# Exploring a minibinder for an Actinomycetes carrier domain

The target is a carrier domain-containing protein from Actinomycetes.

Target sequence: MSAPVASAAAVTVADRVRVALRLQFGALVDPVGADDLLSDALGDRYDSLAALECVCRIESTFGIEVDFVEHDIRHHFSTLRLIAEFVAERLEDLAVLGGATDS

Starting binder sequence: DSEEEALKEILKRLKEHPDPQSEFLKDLVIIRMYMMIMEGGEEEEEFDEEIKEYMAKLAKMDPERLKKLAKKADKVIEYLMKQ

Modelled complex:
Amino acid sequence: MSAPVASAAAVTVADRVRVALRLQFGALVDPVGADDLLSDALGDRYDSLAALECVCRIESTFGIEVDFVEHDIRHHFSTLRLIAEFVAERLEDLAVLGGATDS
Amino acid sequence: DSEEEALKEILKRLKEHPDPQSEFLKDLVIIRMYMMIMEGGEEEEEFDEEIKEYMAKLAKMDPERLKKLAKKADKVIEYLMKQ
């Protein structure tokens, strides 16, 4: 429901997030809706260690670094949509800071 | 050593003050302690059964990913030690 979901960049992020989680959880991710709690949808397969592994995969996939002190990672990694929004915000922040000096 | 005792104190504090973040932070502390064991520092028999089971899961993880997580844990532990 965020405004950037319809953009090509936001769609690409969401698709790439789903691919990354599919590498970790296989076909079990395929029926998971964007707003479904991953802990509910995947059950015991999405414990806290799996969430930490997921963070590492997302960092590698998008070239970002997640700060565990600054961000409530448990919340941001609770659904596919929240992961995608978190990643998009991190990438947007980097682009804004870098783009501000283009003039 | 003093790092081992500090980690055990942090674990105790996290168990006594549960919140949505506490389980995540507890996991990171256990990961750091596991890496100390792997480097020959700490005896596993001092841990309760729940922690030993968690460490058994860590033993199955890709060692390079585990090292990456342990480095991330360092920042969190440093923050917790200053509170």
């Amino acid at each position: 429901m965020s405004a950037p979901v319809a953009s090509a960049a936001a769609v690409t992020v969401a698709d790439r997030v789903r691919v990354a989680l599919r590498l970790q959880f296989g076909a079990l991710v395929d029926p998971v809706g964007a707003d479904d709690l991953l802990s509910d949808a995947l059950g015991d397969r999405y414990d806290s260690l799996a969430a930490l592994e997921c963070v590492c995969r997302i960092e590698s996939t998008f070239g970002i670094e997640v700060d565990f002190v600054e961000h409530d990672i448990r919340h941001h990694f609770s659904t596919l949509r929240l992961i995608a929004e978190f990643v998009a915000e991190r990438l947007e922040d980097l682009a804004v800071l870098g783009g501000a000096t283009d003039s | 050593d003093s790092e081992e005792e500090a980690l055990k104190e942090i674990l105790k504090r996290l168990k006594e003050h549960p919140d949505p973040q506490s389980e995540f932070l507890k996991d990171l502390v256990i990961i750091r302690m596991y890496m100390m064991i792997m480097e020959g520092g700490e005896e596993e028999e001092e841990f309760d059964e729940e922690i030993k089971e968690y460490m058994a899961k860590l033993a199955k993880m890709d060692p390079e990913r585990l090292k990456k997580l342990a480095k991330k844990a360092d920042k969190v532990i440093e923050y917790l030690m200053k509170q």

Every structure and effect described here comes from a computer prediction rather than a measurement.

## 1. Does L69N send predicted binding up, down, or leave it flat?

The binder's L69, in helix 4, rests against the target's L52 and C56.

Result: Down. The asparagine still reaches L52 but loses C56. A smaller, polar side chain is probably a poor match for this greasy patch, so the parent sequence (the best design so far) keeps its leucine.

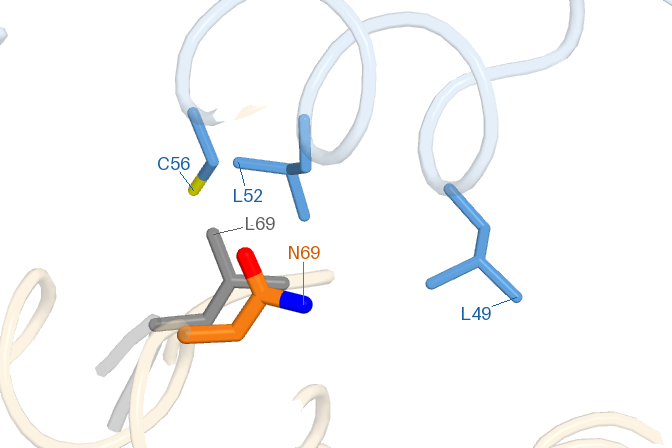
L69N beside the target's L49, L52 and C56, with the old side chain in gray, the new one in orange and target residues in blue. Here and below, any dashes link polar atoms that lie close in one sampled model; the text goes by what most predictions agree on, which may be fewer bonds.

## 2. Does L28Y+M61F make the binder less effective in the model?

The binder's L28, in helix 2, touches the target's F68, while M61, in a loop, lies against the target's L49.

Result: No, about equally effective. Y28 adds a contact with the target's L52, and F61 adds one with its E53. There seems to be room for both rings, but the pair brings no clear benefit and is not kept.

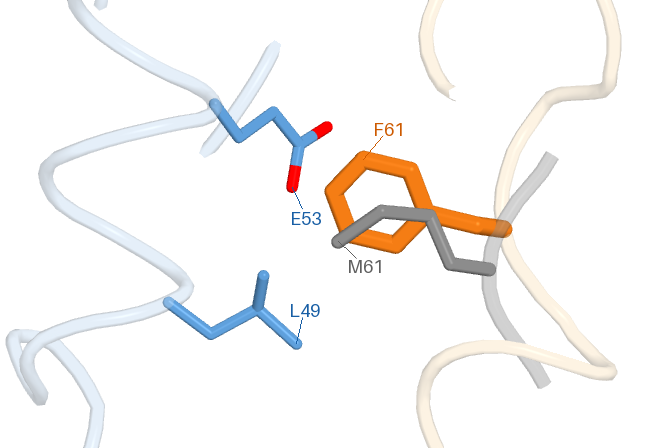
M61F with the target's L49 and E53.

## 3. What is L28A+L58F likely to do to binding?

This mutant shrinks the leucine that meets the target's F68 and enlarges L58, a helix 3 residue that leans on the target's L49.

Result: Likely diminish it sharply. The model cannot place this binder on the target with confidence, leaving no contacts to interpret. Alanine may leave a hole, phenylalanine may crowd its neighbors, or both. The two leucines stay.

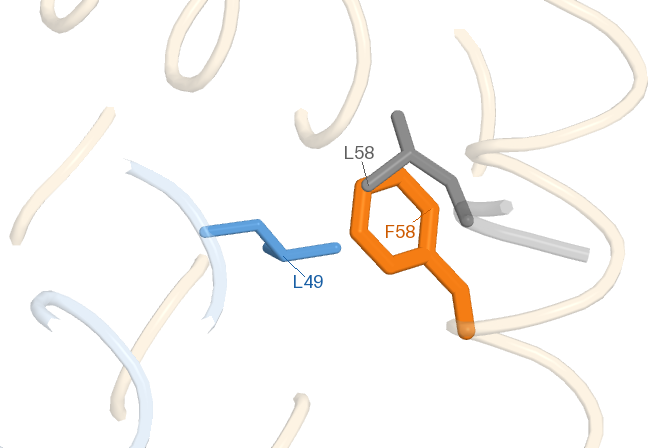
L58F next to the target's L49.

## 4. Could Y54S+K72I cost the binder some of its predicted grip?

The binder's Y54, in helix 3, covers the target's L49. K72, in helix 4, forms a salt bridge with the target's E59 and lies against its F68.

Result: Yes, the modelled grip loosens. S54 makes no lasting contact, and I72 keeps F68 but cannot pair with E59. Either loss could be responsible, and neither change is kept.

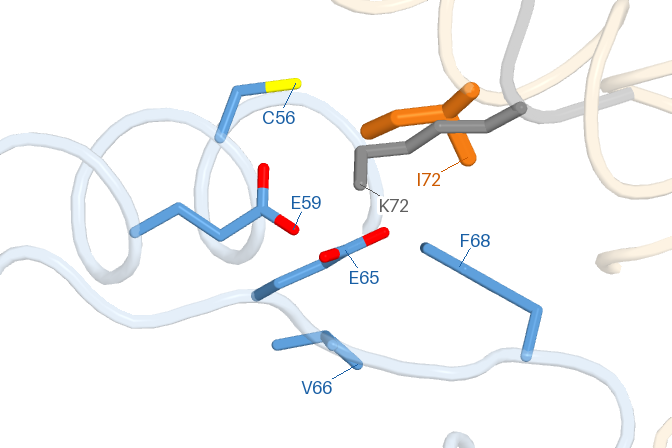
K72I among the target's C56, E59, E65, V66 and F68.

## 5. Up, down, or flat: how does K72H affect predicted binding?

Here the lysine that spans the target's acidic E59 and aromatic F68 changes on its own.

Result: Up. H72 hydrogen-bonds to the target's E59 and V66 backbone while nestling against E59, V66 and F68. The binder's K68 also gains a hydrogen bond to the target's C56 backbone. Histidine probably suits this mixed site because one compact ring offers both polar atoms and a flat surface. K72H joins the parent sequence.

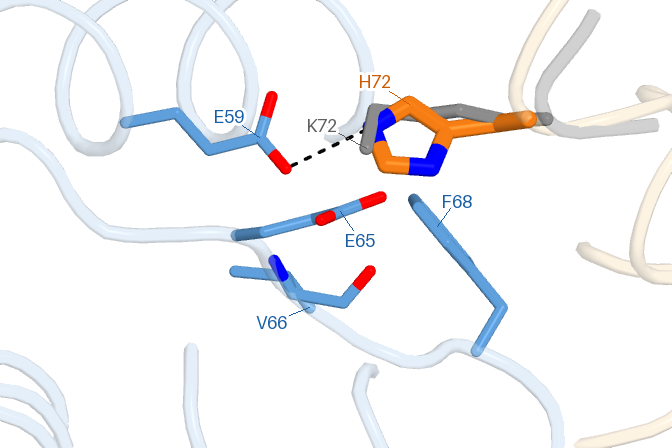
K72H with the target's E59, E65, V66 and F68.

## 6. Is the binder predicted to be less effective with K68Q?

The binder's K68, in helix 4, touches the target's C56 and hydrogen-bonds to its backbone. It also makes a salt bridge with the target's E59 and a hydrogen bond with S60.

Result: No, more effective. Q68 keeps both C56 interactions, trades the salt bridge for a hydrogen bond to E59, and lets go of S60. These contacts do not explain the gain, though a shorter, neutral side chain may be easier to settle here. K68Q is carried forward.

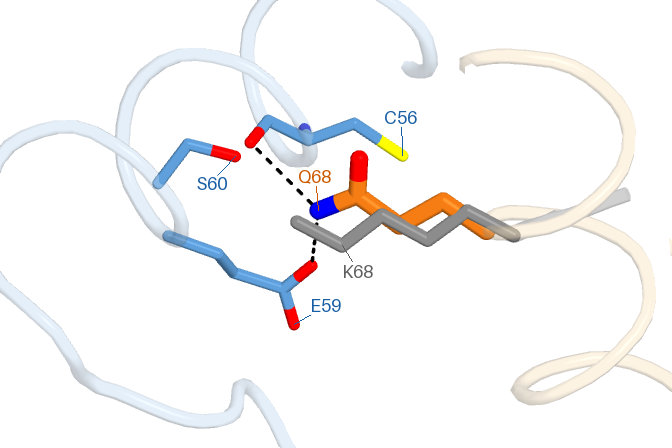
K68Q facing the target's C56, E59 and S60.

## 7. What is Q68Y expected to do to binding?

The newly installed glutamine hydrogen-bonds to the target's C56 backbone and to E59.

Result: Likely diminish it. Tyrosine still touches C56 and bonds to E59, but it misses the backbone bond that both lysine and glutamine make. The binder's R65 also loses contact with C56. The ring may be too bulky and rigid to present a donor in the right place, so Q68 stays.

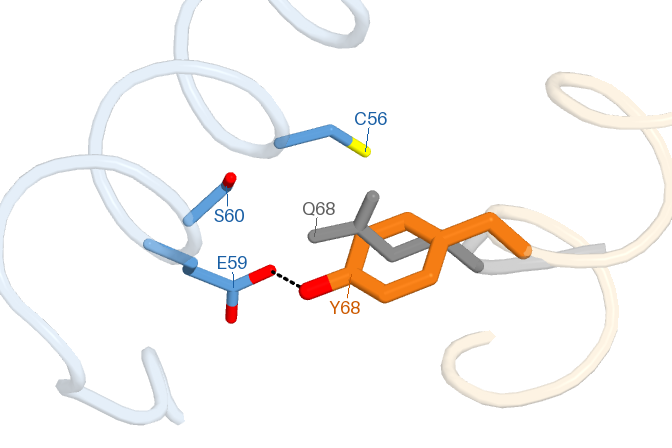
Q68Y near the target's C56, E59 and S60.

## 8. Might Y54L+K57R loosen the modelled grip?

Both helix 3 residues touch the target's L49, and K57 also forms a salt bridge with the target's D47.

Result: No, the predicted grip tightens. L54 and R57 preserve those contacts. Elsewhere, the binder's D27 gains a hydrogen bond to the target's L49 backbone, and L28 reaches the target's L52, although F24 slips off the target's F68. A trimmer hydrophobe and arginine's broader charged tip may let the binder seat better, but their contributions cannot be separated. Both enter the parent sequence.

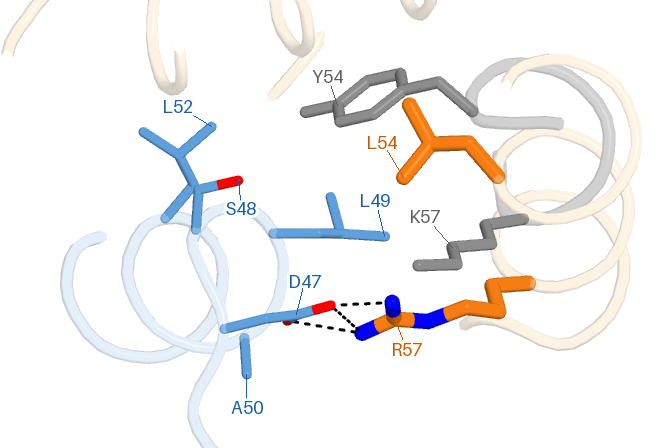
K57R and Y54L around the target's D47, S48, L49, A50 and L52.

## 9. Is predicted binding up, down, or flat with Q21N+I77V?

The binder's Q21, in a loop, only grazes the target's D72. I77, in helix 4, has no consistent partner on the target.

Result: Flat. N21 hydrogen-bonds to the backbone of the target's F68, H71, I73 and R74, while V77 stays out of contact. The new bonds look attractive, yet the pair yields no net gain, and the contacts do not say why. The parent sequence is unchanged.

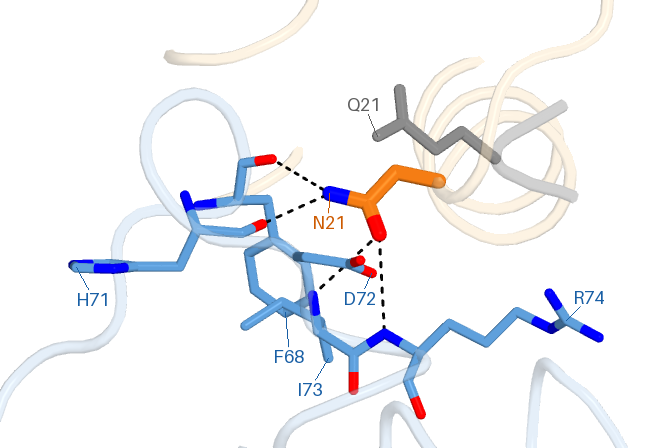
Q21N beside the target's F68, H71, D72, I73 and R74.

## 10. Does M61R render the binder less effective, as modelled?

In the current parent sequence, M61 lies across the target's L49 and E53.

Result: Yes, less effective. R61 keeps both contacts and adds a salt bridge with E53, while the binder's D27 loses touch with the target's L52. Since methionine and phenylalanine both seem acceptable here, the cost of putting a charge beside the hydrophobic L49 may outweigh the ion pair. M61 stays.

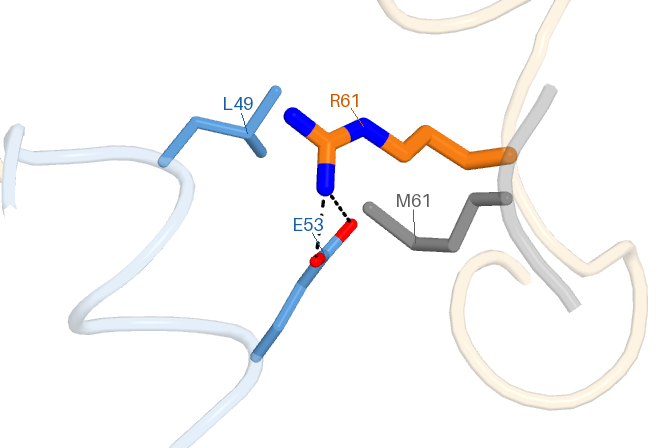
M61R with the target's L49 and E53.

## 11. What is P20K+H72V likely to do to binding?

The binder's loop residue P20 sits against the target's R74. H72 hydrogen-bonds to the target's E59 and contacts its F68.

Result: Likely diminish it greatly. K20 forms a salt bridge with the target's D72, but V72 retains only F68, and the binder's Q68 loses its bond to the target's C56 backbone. Like isoleucine earlier, valine has nothing polar to offer E59. Removing proline may also relax the loop, so the blame cannot be assigned to one change. Neither is kept.

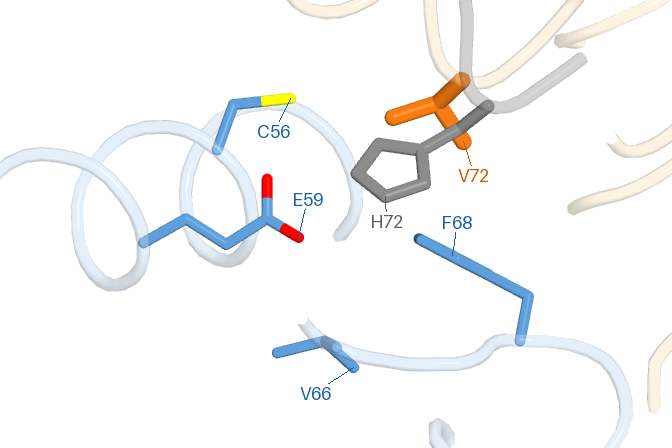
H72V among the target's C56, E59, V66 and F68.

## 12. Could L28N weaken the binder's predicted hold?

The binder's L28 now rests on both L52 and F68 of the target.

Result: Yes, the modelled hold weakens. Asparagine only brushes those two residues. This position probably needs a sizable side chain with a nonpolar surface, which would also fit the tolerated tyrosine mutant and the poor showing of the alanine mutant. L28 stays.

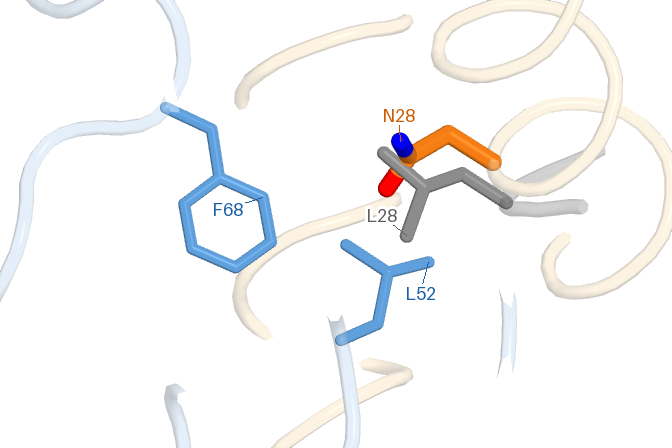
L28N opposite the target's L52 and F68.

## 13. Up, down, or flat: what is the prediction for V76N?

The binder's V76, in helix 4, makes only light contact with the target's F68 and V69.

Result: Down. N76 makes the same light contacts, so they do not account for the drop. A polar amide may be unwelcome beside two hydrophobic residues, or asparagine may destabilize the helix. The parent sequence keeps valine.

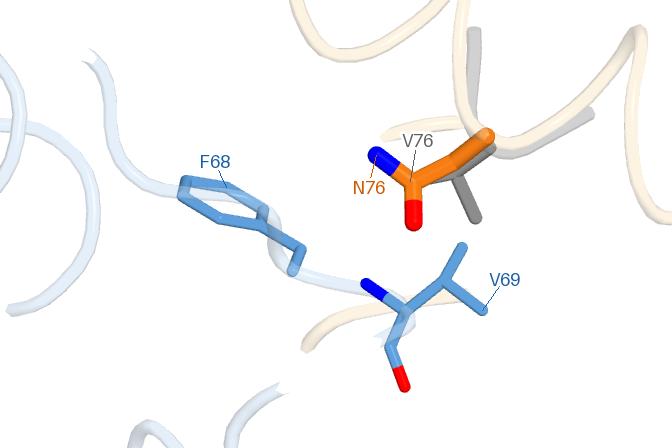
V76N near the target's F68 and V69.

## 14. Does D19G+Q21N leave the binder less effective in the prediction?

Both changes fall in the loop before the binder's helix 2. D19 has no regular contact with the target, and Q21 just skims the target's D72.

Result: No, more effective. N21 again bonds to the backbone of the target's F68, H71, I73 and R74, and the binder's F24 regains the target's F68. G19 makes no lasting contact. Glycine may help the loop position N21, or I77V may have masked a benefit in mutant 9. With neither tested alone, the credit goes to the pair, and both are carried forward.

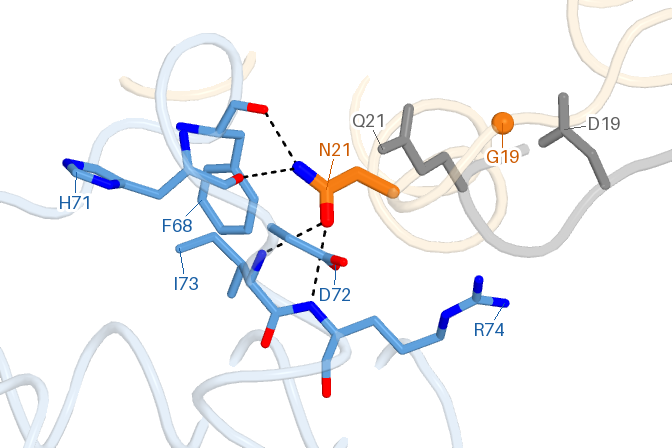
Q21N and D19G with the target's F68, H71, D72, I73 and R74.

## 15. What effect is L25M+G40E expected to have on binding?

In the binder's helix 2, L25 lightly brushes the target's F68, and G40 makes no steady contact.

Result: Likely next to none. M25 brushes F68 just as leucine does, and E40 finds no partner. Both positions seem too peripheral for these changes to matter, and the mutant is set aside.

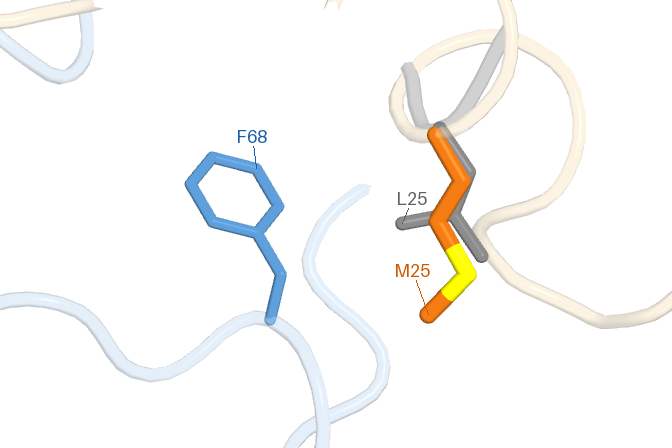
L25M beside the target's F68.

## 16. Could Q68Y cost the current parent sequence some predicted grip?

The parent sequence has gained Y54L+K57R+D19G+Q21N since mutant 7. Its Q68 still hydrogen-bonds to the target's C56 backbone and E59.

Result: Yes, the modelled grip loosens a great deal. Tyrosine again keeps E59 but forfeits the backbone bond. The binder's R65 loses the target's C56 and R57, and the distant N21 loses its bond to the target's R74 backbone. This suggests that the ring nudges the whole binder out of position. Q68 stays.

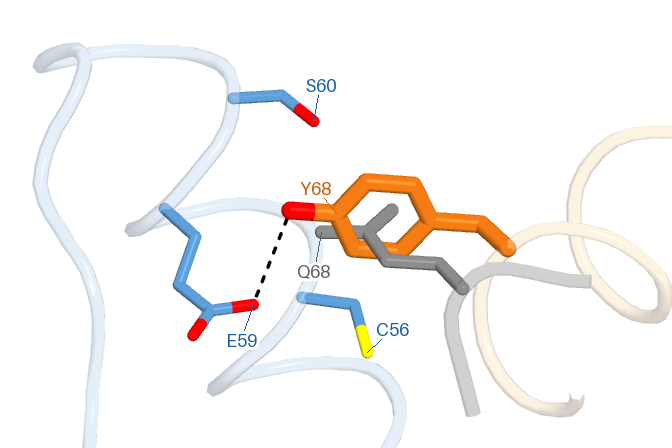
Q68Y with the target's C56, E59 and S60.

## 17. Does E5K+D74E move predicted binding up, down, or not at all?

Neither the binder's E5, in helix 1, nor its D74, in helix 4, holds a contact with the target.

Result: Flat. The replacements find no partners either, so even the charge reversal is probably too remote to matter. Neither change is kept.

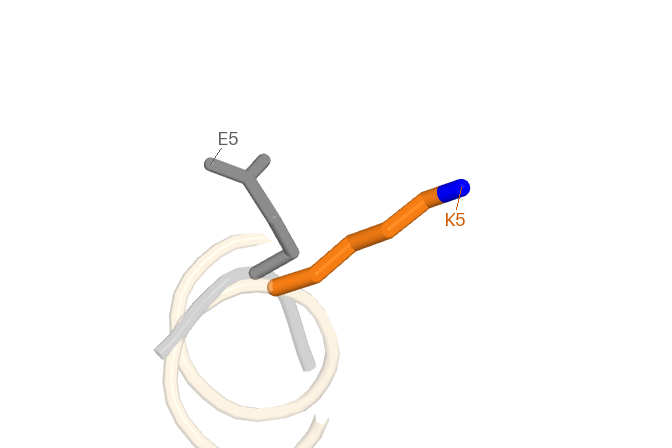
E5K, with no target residue close enough to draw.

## 18. Is a D1S binder predicted to be less effective?

D1 is the binder's first residue and has no stable contact with the target.

Result: No, about equally effective. Serine also stays clear of the interface, which likely explains why losing the charge makes little difference. D1 stays.

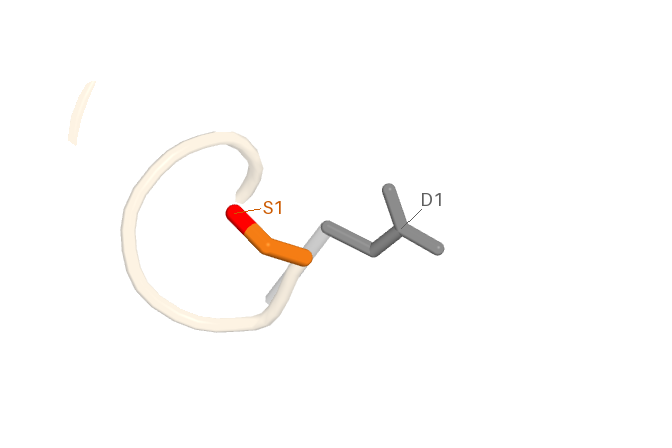
D1S, with no target residue near enough to show.

## The best design

Mutant 14 is the best overall. It carries D19G+Q21N+Y54L+K57R+K68Q+K72H, has a confidently modelled interface, and is predicted to bind far better than the starting design.

Final binder sequence: DSEEEALKEILKRLKEHPGPNSEFLKDLVIIRMYMMIMEGGEEEEEFDEEIKELMARLAKMDPERLKQLAKHADKVIEYLMKQ

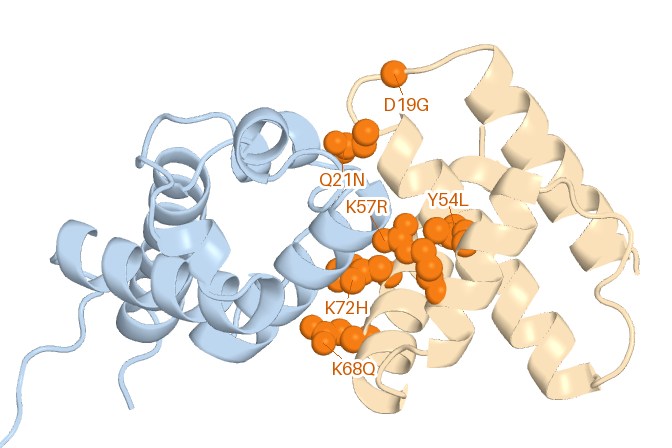
The whole final complex, with the target in pale blue, the binder in pale orange and side chains that differ from the start as orange spheres.

## What this target wants from a binder

The predictions favor nonpolar cover for the target's L49, L52, C56 and F68. The binder's F24, L28 and L69 span the L52 region, while L54, L58 and M61 surround L49. Asparagine fares worse at binder positions 28, 69 and even the lightly engaged 76. So does arginine at 61, despite its salt bridge.

Around that core, the predictions favor well-placed polar groups. On the binder, Q68 bonds to the target's C56 backbone and E59, and H72 bridges E59 and F68. Each outperforms a lysine, so a salt bridge is not automatically the best choice. The binder's R57, introduced with L54, pairs with the target's D47, and D27 bonds to S48 and the L49 backbone. N21, favored together with G19, engages the target's loop backbone from F68 to R74.

The modelled results argue against tyrosine at binder position 68 and against L28A+L58F. They also caution against purely hydrophobic residues at 72, although those appear only alongside other changes. The changes tried at binder positions 1, 5 and 74, away from the interface, offer no predicted gain.